A nanobody against a Xanthomonas aspartyl protease family protein

Target, from Xanthomonas sp. XNM01 (possibly one domain of the protein): MRLVHSIVLGVSLLIAAAPTQAMASPGTGAHPFELSSTGHIVVPAEINRRAVYLVVDTGAAASVIDAAAAESLGMTPAAGADAVATGAGGAGLRLQTSHGNQFRFAGTETSDFTFRIMDLGHVVRALAADGRPIIGVVGVDWLERHGATISYSERTISTTR

Starting nanobody: QVKLEESGGGSVQTGGSLRLTCAASGRVHRILIMGWFRQAPGKEREFVSGIATFPGPTGYADSVKGRFTISRDNAKNTVDLQMNSLKPEDTAIYYCAALTMDDDGDGPEDERYWGQGTQVTVSS

In silico complex, binder last:
Amino acid sequence: MRLVHSIVLGVSLLIAAAPTQAMASPGTGAHPFELSSTGHIVVPAEINRRAVYLVVDTGAAASVIDAAAAESLGMTPAAGADAVATGAGGAGLRLQTSHGNQFRFAGTETSDFTFRIMDLGHVVRALAADGRPIIGVVGVDWLERHGATISYSERTISTTR
Amino acid sequence: QVKLEESGGGSVQTGGSLRLTCAASGRVHRILIMGWFRQAPGKEREFVSGIATFPGPTGYADSVKGRFTISRDNAKNTVDLQMNSLKPEDTAIYYCAALTMDDDGDGPEDERYWGQGTQVTVSS
């Protein structure tokens, strides 16, 4: 006496798939870099639509191009070079400025970018021990402007703007 | 707004050595080049030596090449001038100088700052 109706409620295990976005995308994504044999960050870039290799240096106030490469990159130095270290007869340090450059690096394009131009020949050659023609330095002026993040563990650079 | 302080000046005999130090403070992250100028009595200030704060060259006036060596320490924000084989014509006030980017980095001119100067006297 007494049939109990067994209602089998099927337990649907709904695994709520949280969004599996493993990381927020910074504005241009993460871009790989290589470490040179001396531990420098080496990156590919484009200046005025020409492919180059640069070193990223967080200790450099400005982005600087080797004087020997500047003409072939279509850089026009501004009149009136201002050099703390220029001596009589042209000996010493000469620093020039080039405005209006197109710079693409780490998936970010910067229009009307200002590079400094200096003779970096001996330093650039020392850093090119790995066979790549490094022609300059990306400095804090670009890195801060674009909110750069450098990850040594992932060997990447990303930007936020 | 960079402040420069020189030290290490003094008197030596011909053939002697001195080491000058310039310490930078303030907005040091904007410095592009640091260097040394000198001014002898009755003469205009002249370039002696300079060094970039990034991987770059050093520069020397012809009159000091092979005798003077410039170096920097970015951790301390200092630049040193090692002066060897000193001559009476090296007698001058030595000024530290810094060239900095303007506030935007894209401005038409960079700013130059000077230290107070330090006397170097080389006797015969």

Numbering is sequential along each chain, with no antibody scheme applied. The structures and binding effects described here are a model's predictions, plausible but not measured.

The site is largely nonpolar. The binder's CDR1 rests Leu32 on target Ala61 and Ala62, and Ile33 on target Leu95 and Met118. CDR2 brings Phe54 and Pro57 to a patch around Met118, while framework Phe47 lies against the target's Ala85, Thr86 and Gly92. CDR3 supplies the polar contacts, to target Thr114 and Arg116. Each step makes replacements in the running best, initially the starting nanobody, and is compared with it.

Step 1. M101Y and G105S both alter CDR3, where Met101 rests on target Ala61 and Ala62 and the Gly105 backbone hydrogen-bonds to target Arg116. By the model, the pair is less likely to bind and is dropped. Tyr101 keeps both alanines and reaches target Asp141, but Ser105 loses the hydrogen bond and only grazes target His99. The loop may need glycine's backbone freedom, though either replacement could be responsible.

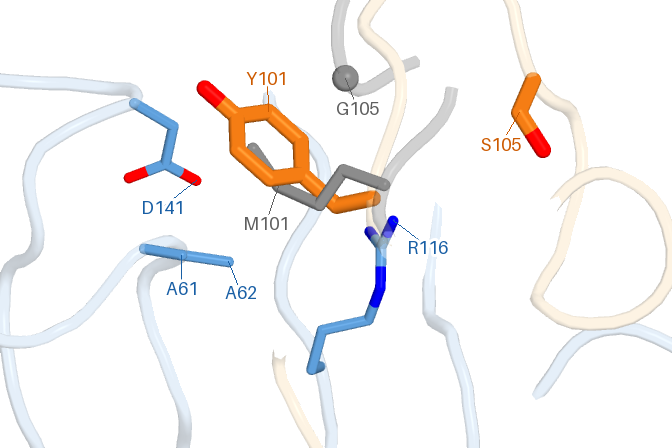
M101Y and G105S near target Ala61, Ala62, Arg116 and Asp141, with old side chains gray, new ones orange and target residues blue. In every panel, a dashed line is a polar contact in that particular model; the discussion ignores those that don't recur across predictions.

Step 2. G59W puts tryptophan in place of a CDR2 glycine that brushes target Gly92 and Leu93. The model finds this design far less likely to bind. Trp59 lies against target Leu93 and Met118, but binder Phe54 loses Met118 and binder Ile33 loses Leu95. The large ring probably displaces existing packing, so its new contacts come at a high price.

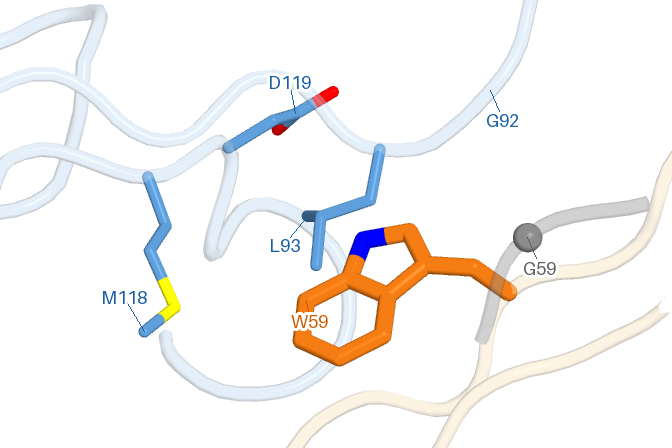
G59W with target Gly92, Leu93, Met118 and Asp119.

Step 3. G56I replaces another CDR2 glycine, this one in faint contact with target Leu120 and Val123. Binding becomes much less likely, by the model. Ile56 settles against both residues, while binder Pro57 comes off target Leu93 and Met118. The nonpolar chemistry matches, but a branched side chain may strain or crowd this proline-flanked turn.

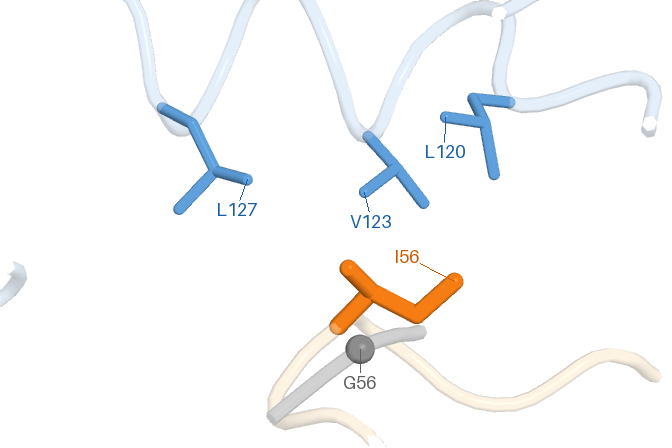
G56I with target Leu120, Val123 and Leu127, the old binder overlaid on the new pose.

Step 4. F54S removes the CDR2 ring that sits among target Ala60, Val64, Met118 and Leu120, and G107S changes a CDR3 glycine that skims target His99. The modelled chance of binding is about the same, and the running best stays. Ser54 keeps Ala60 and hydrogen-bonds to target Asp57, while Ser107 only brushes Arg116. Binder Ala52 and Pro55 take up Met118 and Leu120, which may compensate for the missing ring.

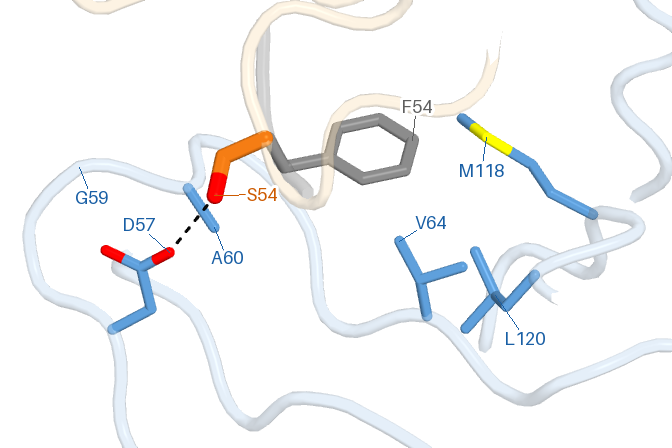
F54S with target Asp57, Ala60, Val64, Met118 and Leu120.

Step 5. F54M alone swaps the same ring, with its hold on that nonpolar patch, for a flexible chain. The model rates it about as likely to bind, and it is not kept. Met54 retains target Val64 and Met118, and binder Ala52 again meets Met118. The patch appears not to require an aromatic group.

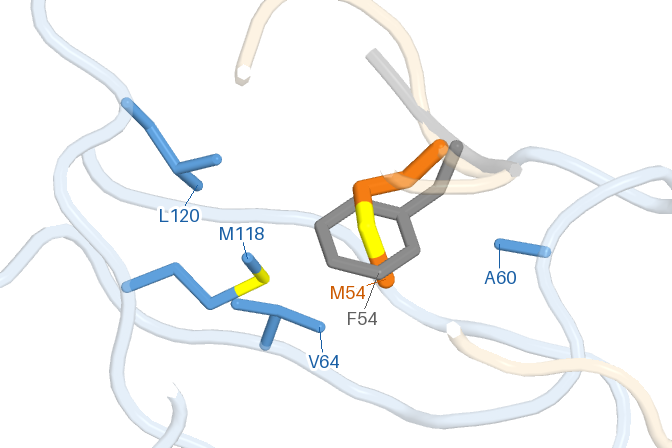
F54M with target Ala60, Val64, Met118 and Leu120.

Step 6. F54I comes with P57I, which replaces the CDR2 proline lying on target Leu93 and Met118. The predicted likelihood of binding hardly moves, so neither is adopted. Ile54 touches target Val64 and Leu120, Ile57 turns to Leu120 and Val123, and binder Ala52 covers Met118. The loop seems able to share out this surface in several comparable ways.

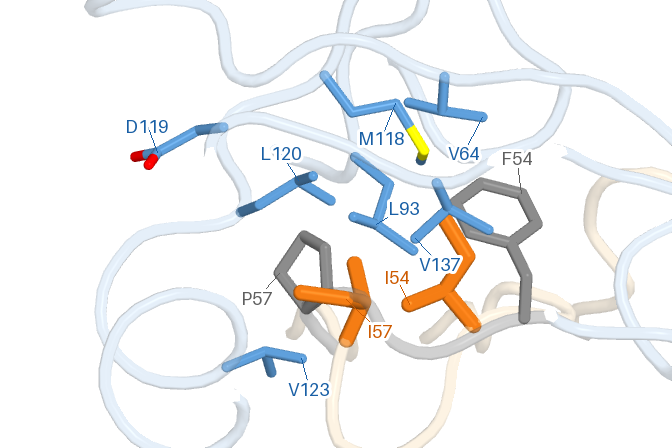
F54I and P57I with target Val64, Leu93, Met118, Leu120 and Val123.

Step 7. R112K changes a CDR3 arginine that leans on target Val84. By the model, the design is neither more nor less likely to bind, and arginine stays. Lys112 leans on the adjacent Ala83 instead. Both side chains offer a long aliphatic stem and a positive tip, which may make them interchangeable here.

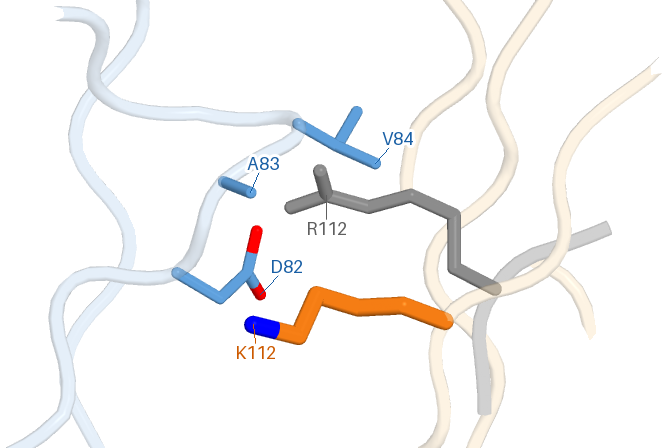
R112K with target Asp82, Ala83 and Val84.

Step 8. I51S and P55L alter CDR2 residues in marginal contact, Ile51 with target Leu93 and Pro55 with target Asp57, Leu120 and Val123. Binding is about as likely as before in the model, and the pair is set aside. Ser51 remains peripheral. Leu55 nestles against target Val123 and Val137, a gain possibly cancelled as binder Pro57 leaves Leu93.

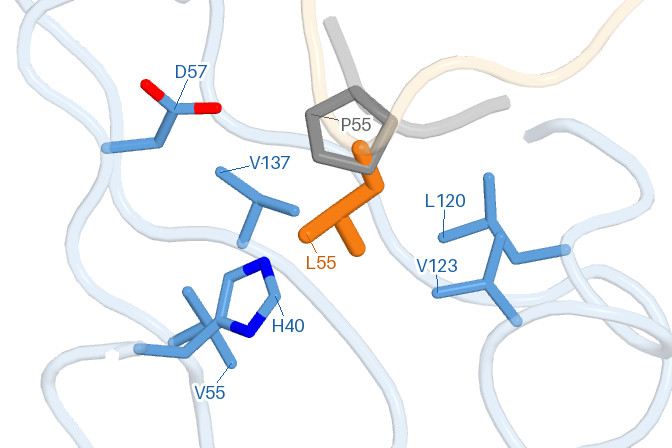
P55L with target Asp57, Leu120, Val123 and Val137.

Step 9. D110V replaces the CDR3 aspartate that forms a salt bridge with target Arg116. The model judges the result less likely to bind. Val110 touches target Ala83, the bridge is gone, and binder Ile33 slips off target Leu95. A short, branched hydrocarbon may be poorly suited to a position beside a charged group.

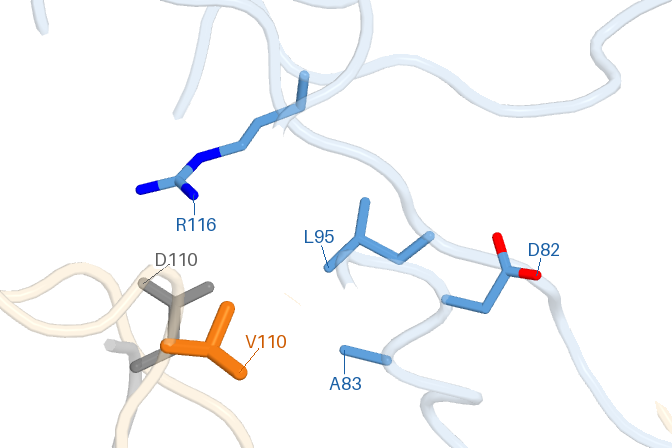
D110V with target Asp82, Ala83, Leu95 and Arg116.

Step 10. R30N changes a CDR1 arginine that just reaches target Ala61, and L99M changes a CDR3 leucine lightly touching target Val84 and Leu95. Together they make binding far less likely, according to the model. Asn30 still grazes Ala61, and Met99 rests on target Ala83. These small contact changes do not explain so large a drop, and neither replacement can be singled out.

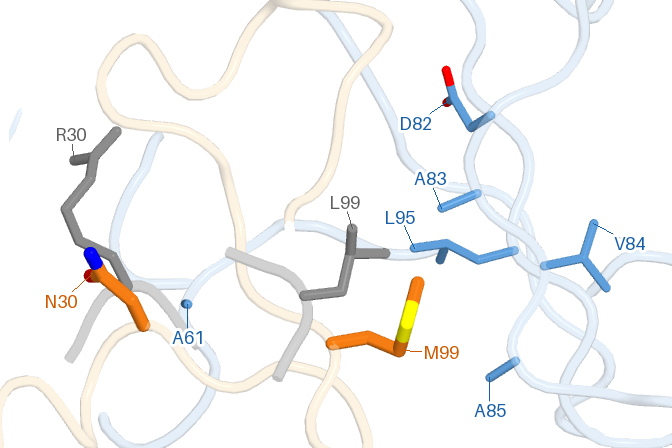
L99M and R30N with target Ala61, Ala83, Val84 and Leu95.

Step 11. A52Y enlarges a CDR2 alanine at the fringe of target Leu93 and Met118. This variant is less likely to bind, by the model. Tyr52 spreads over target Leu93, Leu95 and Met118 and hydrogen-bonds to the backbone of target Arg94, while binder Pro57 loses Leu93. Despite the added contacts, the ring may be too bulky for the loop to seat well.

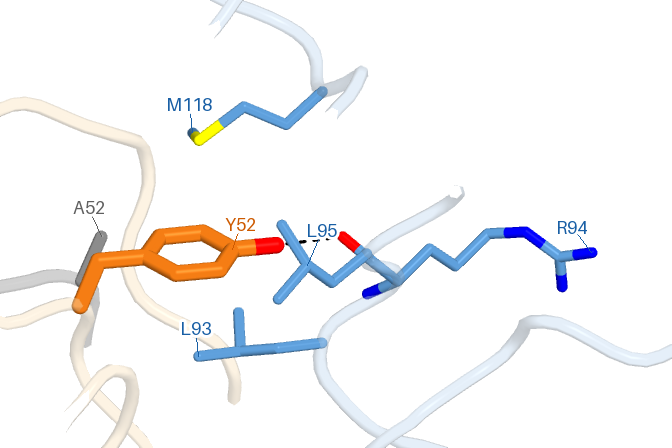
A52Y with target Leu93, Arg94, Leu95 and Met118.

Step 12. G56D and G105D put aspartate at the CDR2 glycine near target Leu120 and Val123 and at the CDR3 glycine whose backbone bonds to target Arg116. In the model the design is less likely to bind, and the starting nanobody remains the running best. Neither aspartate finds a lasting partner, and the Arg116 hydrogen bond disappears. Together with steps 1 and 3, this suggests a preference for glycine, although position 105 is never changed alone.

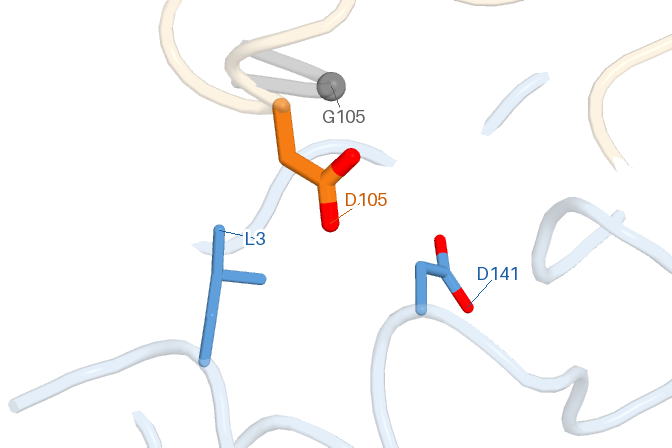
G105D with target Leu3 and Asp141.

Step 13. D110Q returns to the aspartate paired with target Arg116, now with a neutral polar replacement. The model sees essentially no change in the chance of binding, and aspartate is retained. Gln110 gives up the salt bridge and lies on target Leu95, which binder Ile33 releases. Losing the bridge therefore cannot by itself explain step 9. Glutamine's polarity or reach may compensate where valine does not.

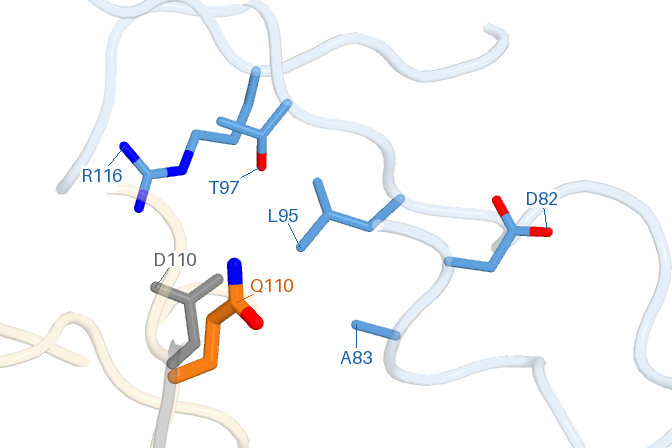
D110Q with target Ala83, Leu95, Thr97 and Arg116.

Step 14. A52P places proline at the CDR2 alanine bordering target Leu93 and Met118. By the model, this design is more likely to bind, and it becomes the running best. Pro52 itself only skims Leu93. Binder Pro55 gains target Leu127, while binder Pro57 leaves Leu93 and Met118. The benefit probably lies in loop shape, since proline restrains the backbone without tyrosine's bulk.

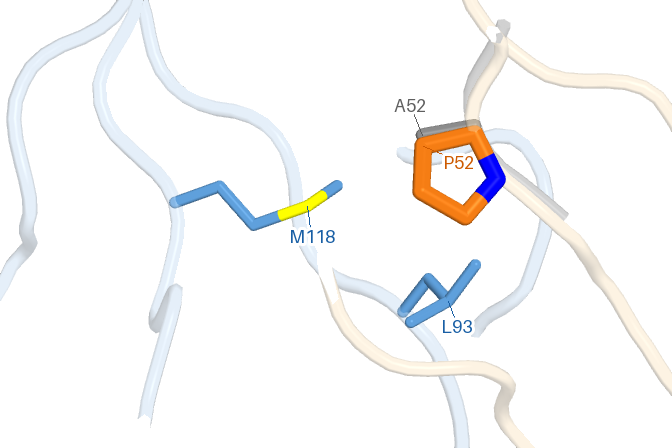
A52P with target Leu93 and Met118.

Step 15. I33L and G50H are made with Pro52 in place. Ile33 in CDR1 now rests on target Leu93 and Leu95, and Gly50 in CDR2 brushes Leu93. The model makes this pair less likely to bind, so it is discarded. Leu33 keeps only Leu93, and His50 presses on target Gly92 and Leu93. Lost Leu95 packing or crowding by histidine could account for the decline.

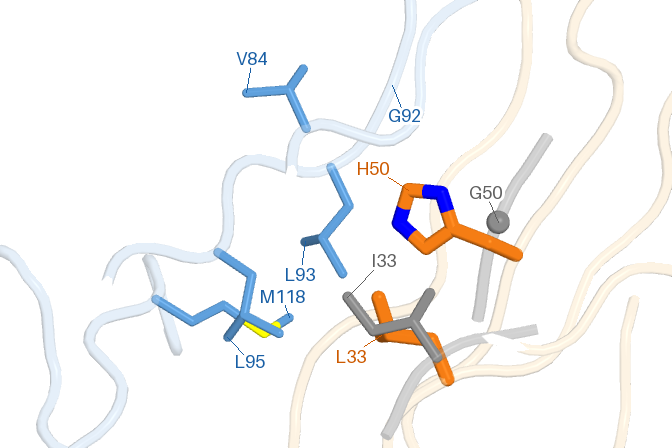
I33L and G50H with target Val84, Gly92, Leu93, Leu95 and Met118.

Step 16. D106G and G107R change adjacent CDR3 residues, neither of which has a stable target contact in the running best. The result is more likely to bind, by the model, and both are carried forward. Gly106 remains free of the target, while Arg107 lies against target His99 and forms a salt bridge with target Asp112. That charge pairing is a plausible cause, but removing an acid and adding flexibility at position 106 may also help.

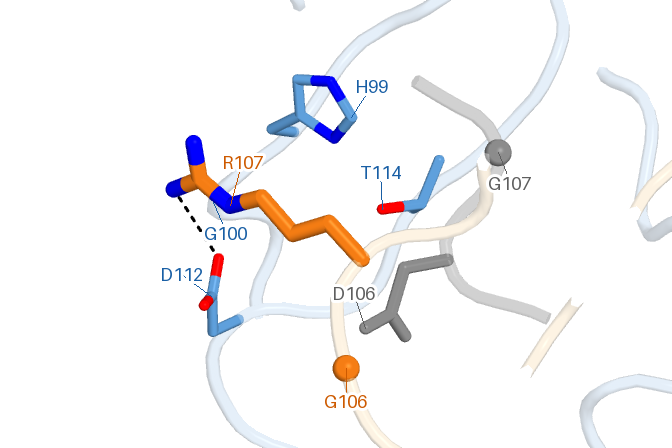
G107R and D106G with target His99, Gly100, Asp112 and Thr114, the old binder overlaid on the new pose.

The best design overall carries A52P, D106G and G107R. The model finds it far more likely to bind than the starting nanobody and is confident in its interface.

Final nanobody: QVKLEESGGGSVQTGGSLRLTCAASGRVHRILIMGWFRQAPGKEREFVSGIPTFPGPTGYADSVKGRFTISRDNAKNTVDLQMNSLKPEDTAIYYCAALTMDDDGGRPEDERYWGQGTQVTVSS

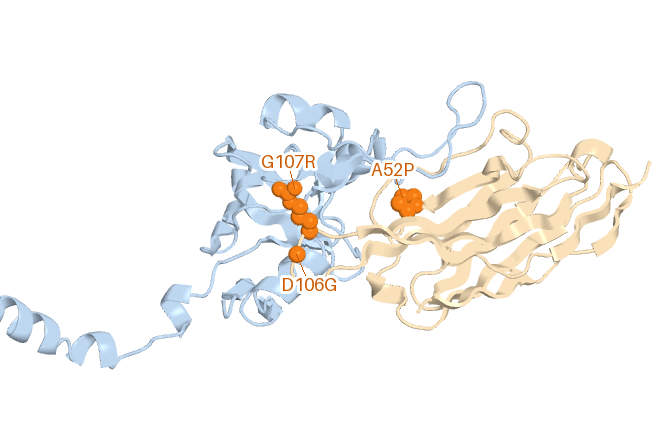
The final complex, with the target pale blue, the binder pale orange and side chains that differ from the start as orange spheres.

For this target, the predictions favor a nonpolar core with complementary charges around it. Binder Leu32, Ile33 and Phe47 cover the target's Ala61, Ala62, Val84, Ala91 and Leu95. Binder Phe54, Pro55 and Pro57 cover its Val64, Met118, Leu120, Leu127 and Val137, helped by a compact, rigid proline at 52. Position 54 is tolerant, accepting methionine and, alongside other replacements, isoleucine or serine.

At the rim, the modelled complex pairs binder Arg107 with target Asp112, binder Asp110 with target Arg116, and binder Arg30 with target Glu144. The predictions favor arginine at 107 together with glycine at 106, aspartate or glutamine at 110, and arginine or lysine at 112.

They argue against large side chains at binder positions 52, 56 and 59, even when these add contacts, and against valine at 110. Keeping Arg30, Ile33, Gly50, Leu99, Met101 and Gly105 is the cautious choice, although that evidence comes only from paired replacements.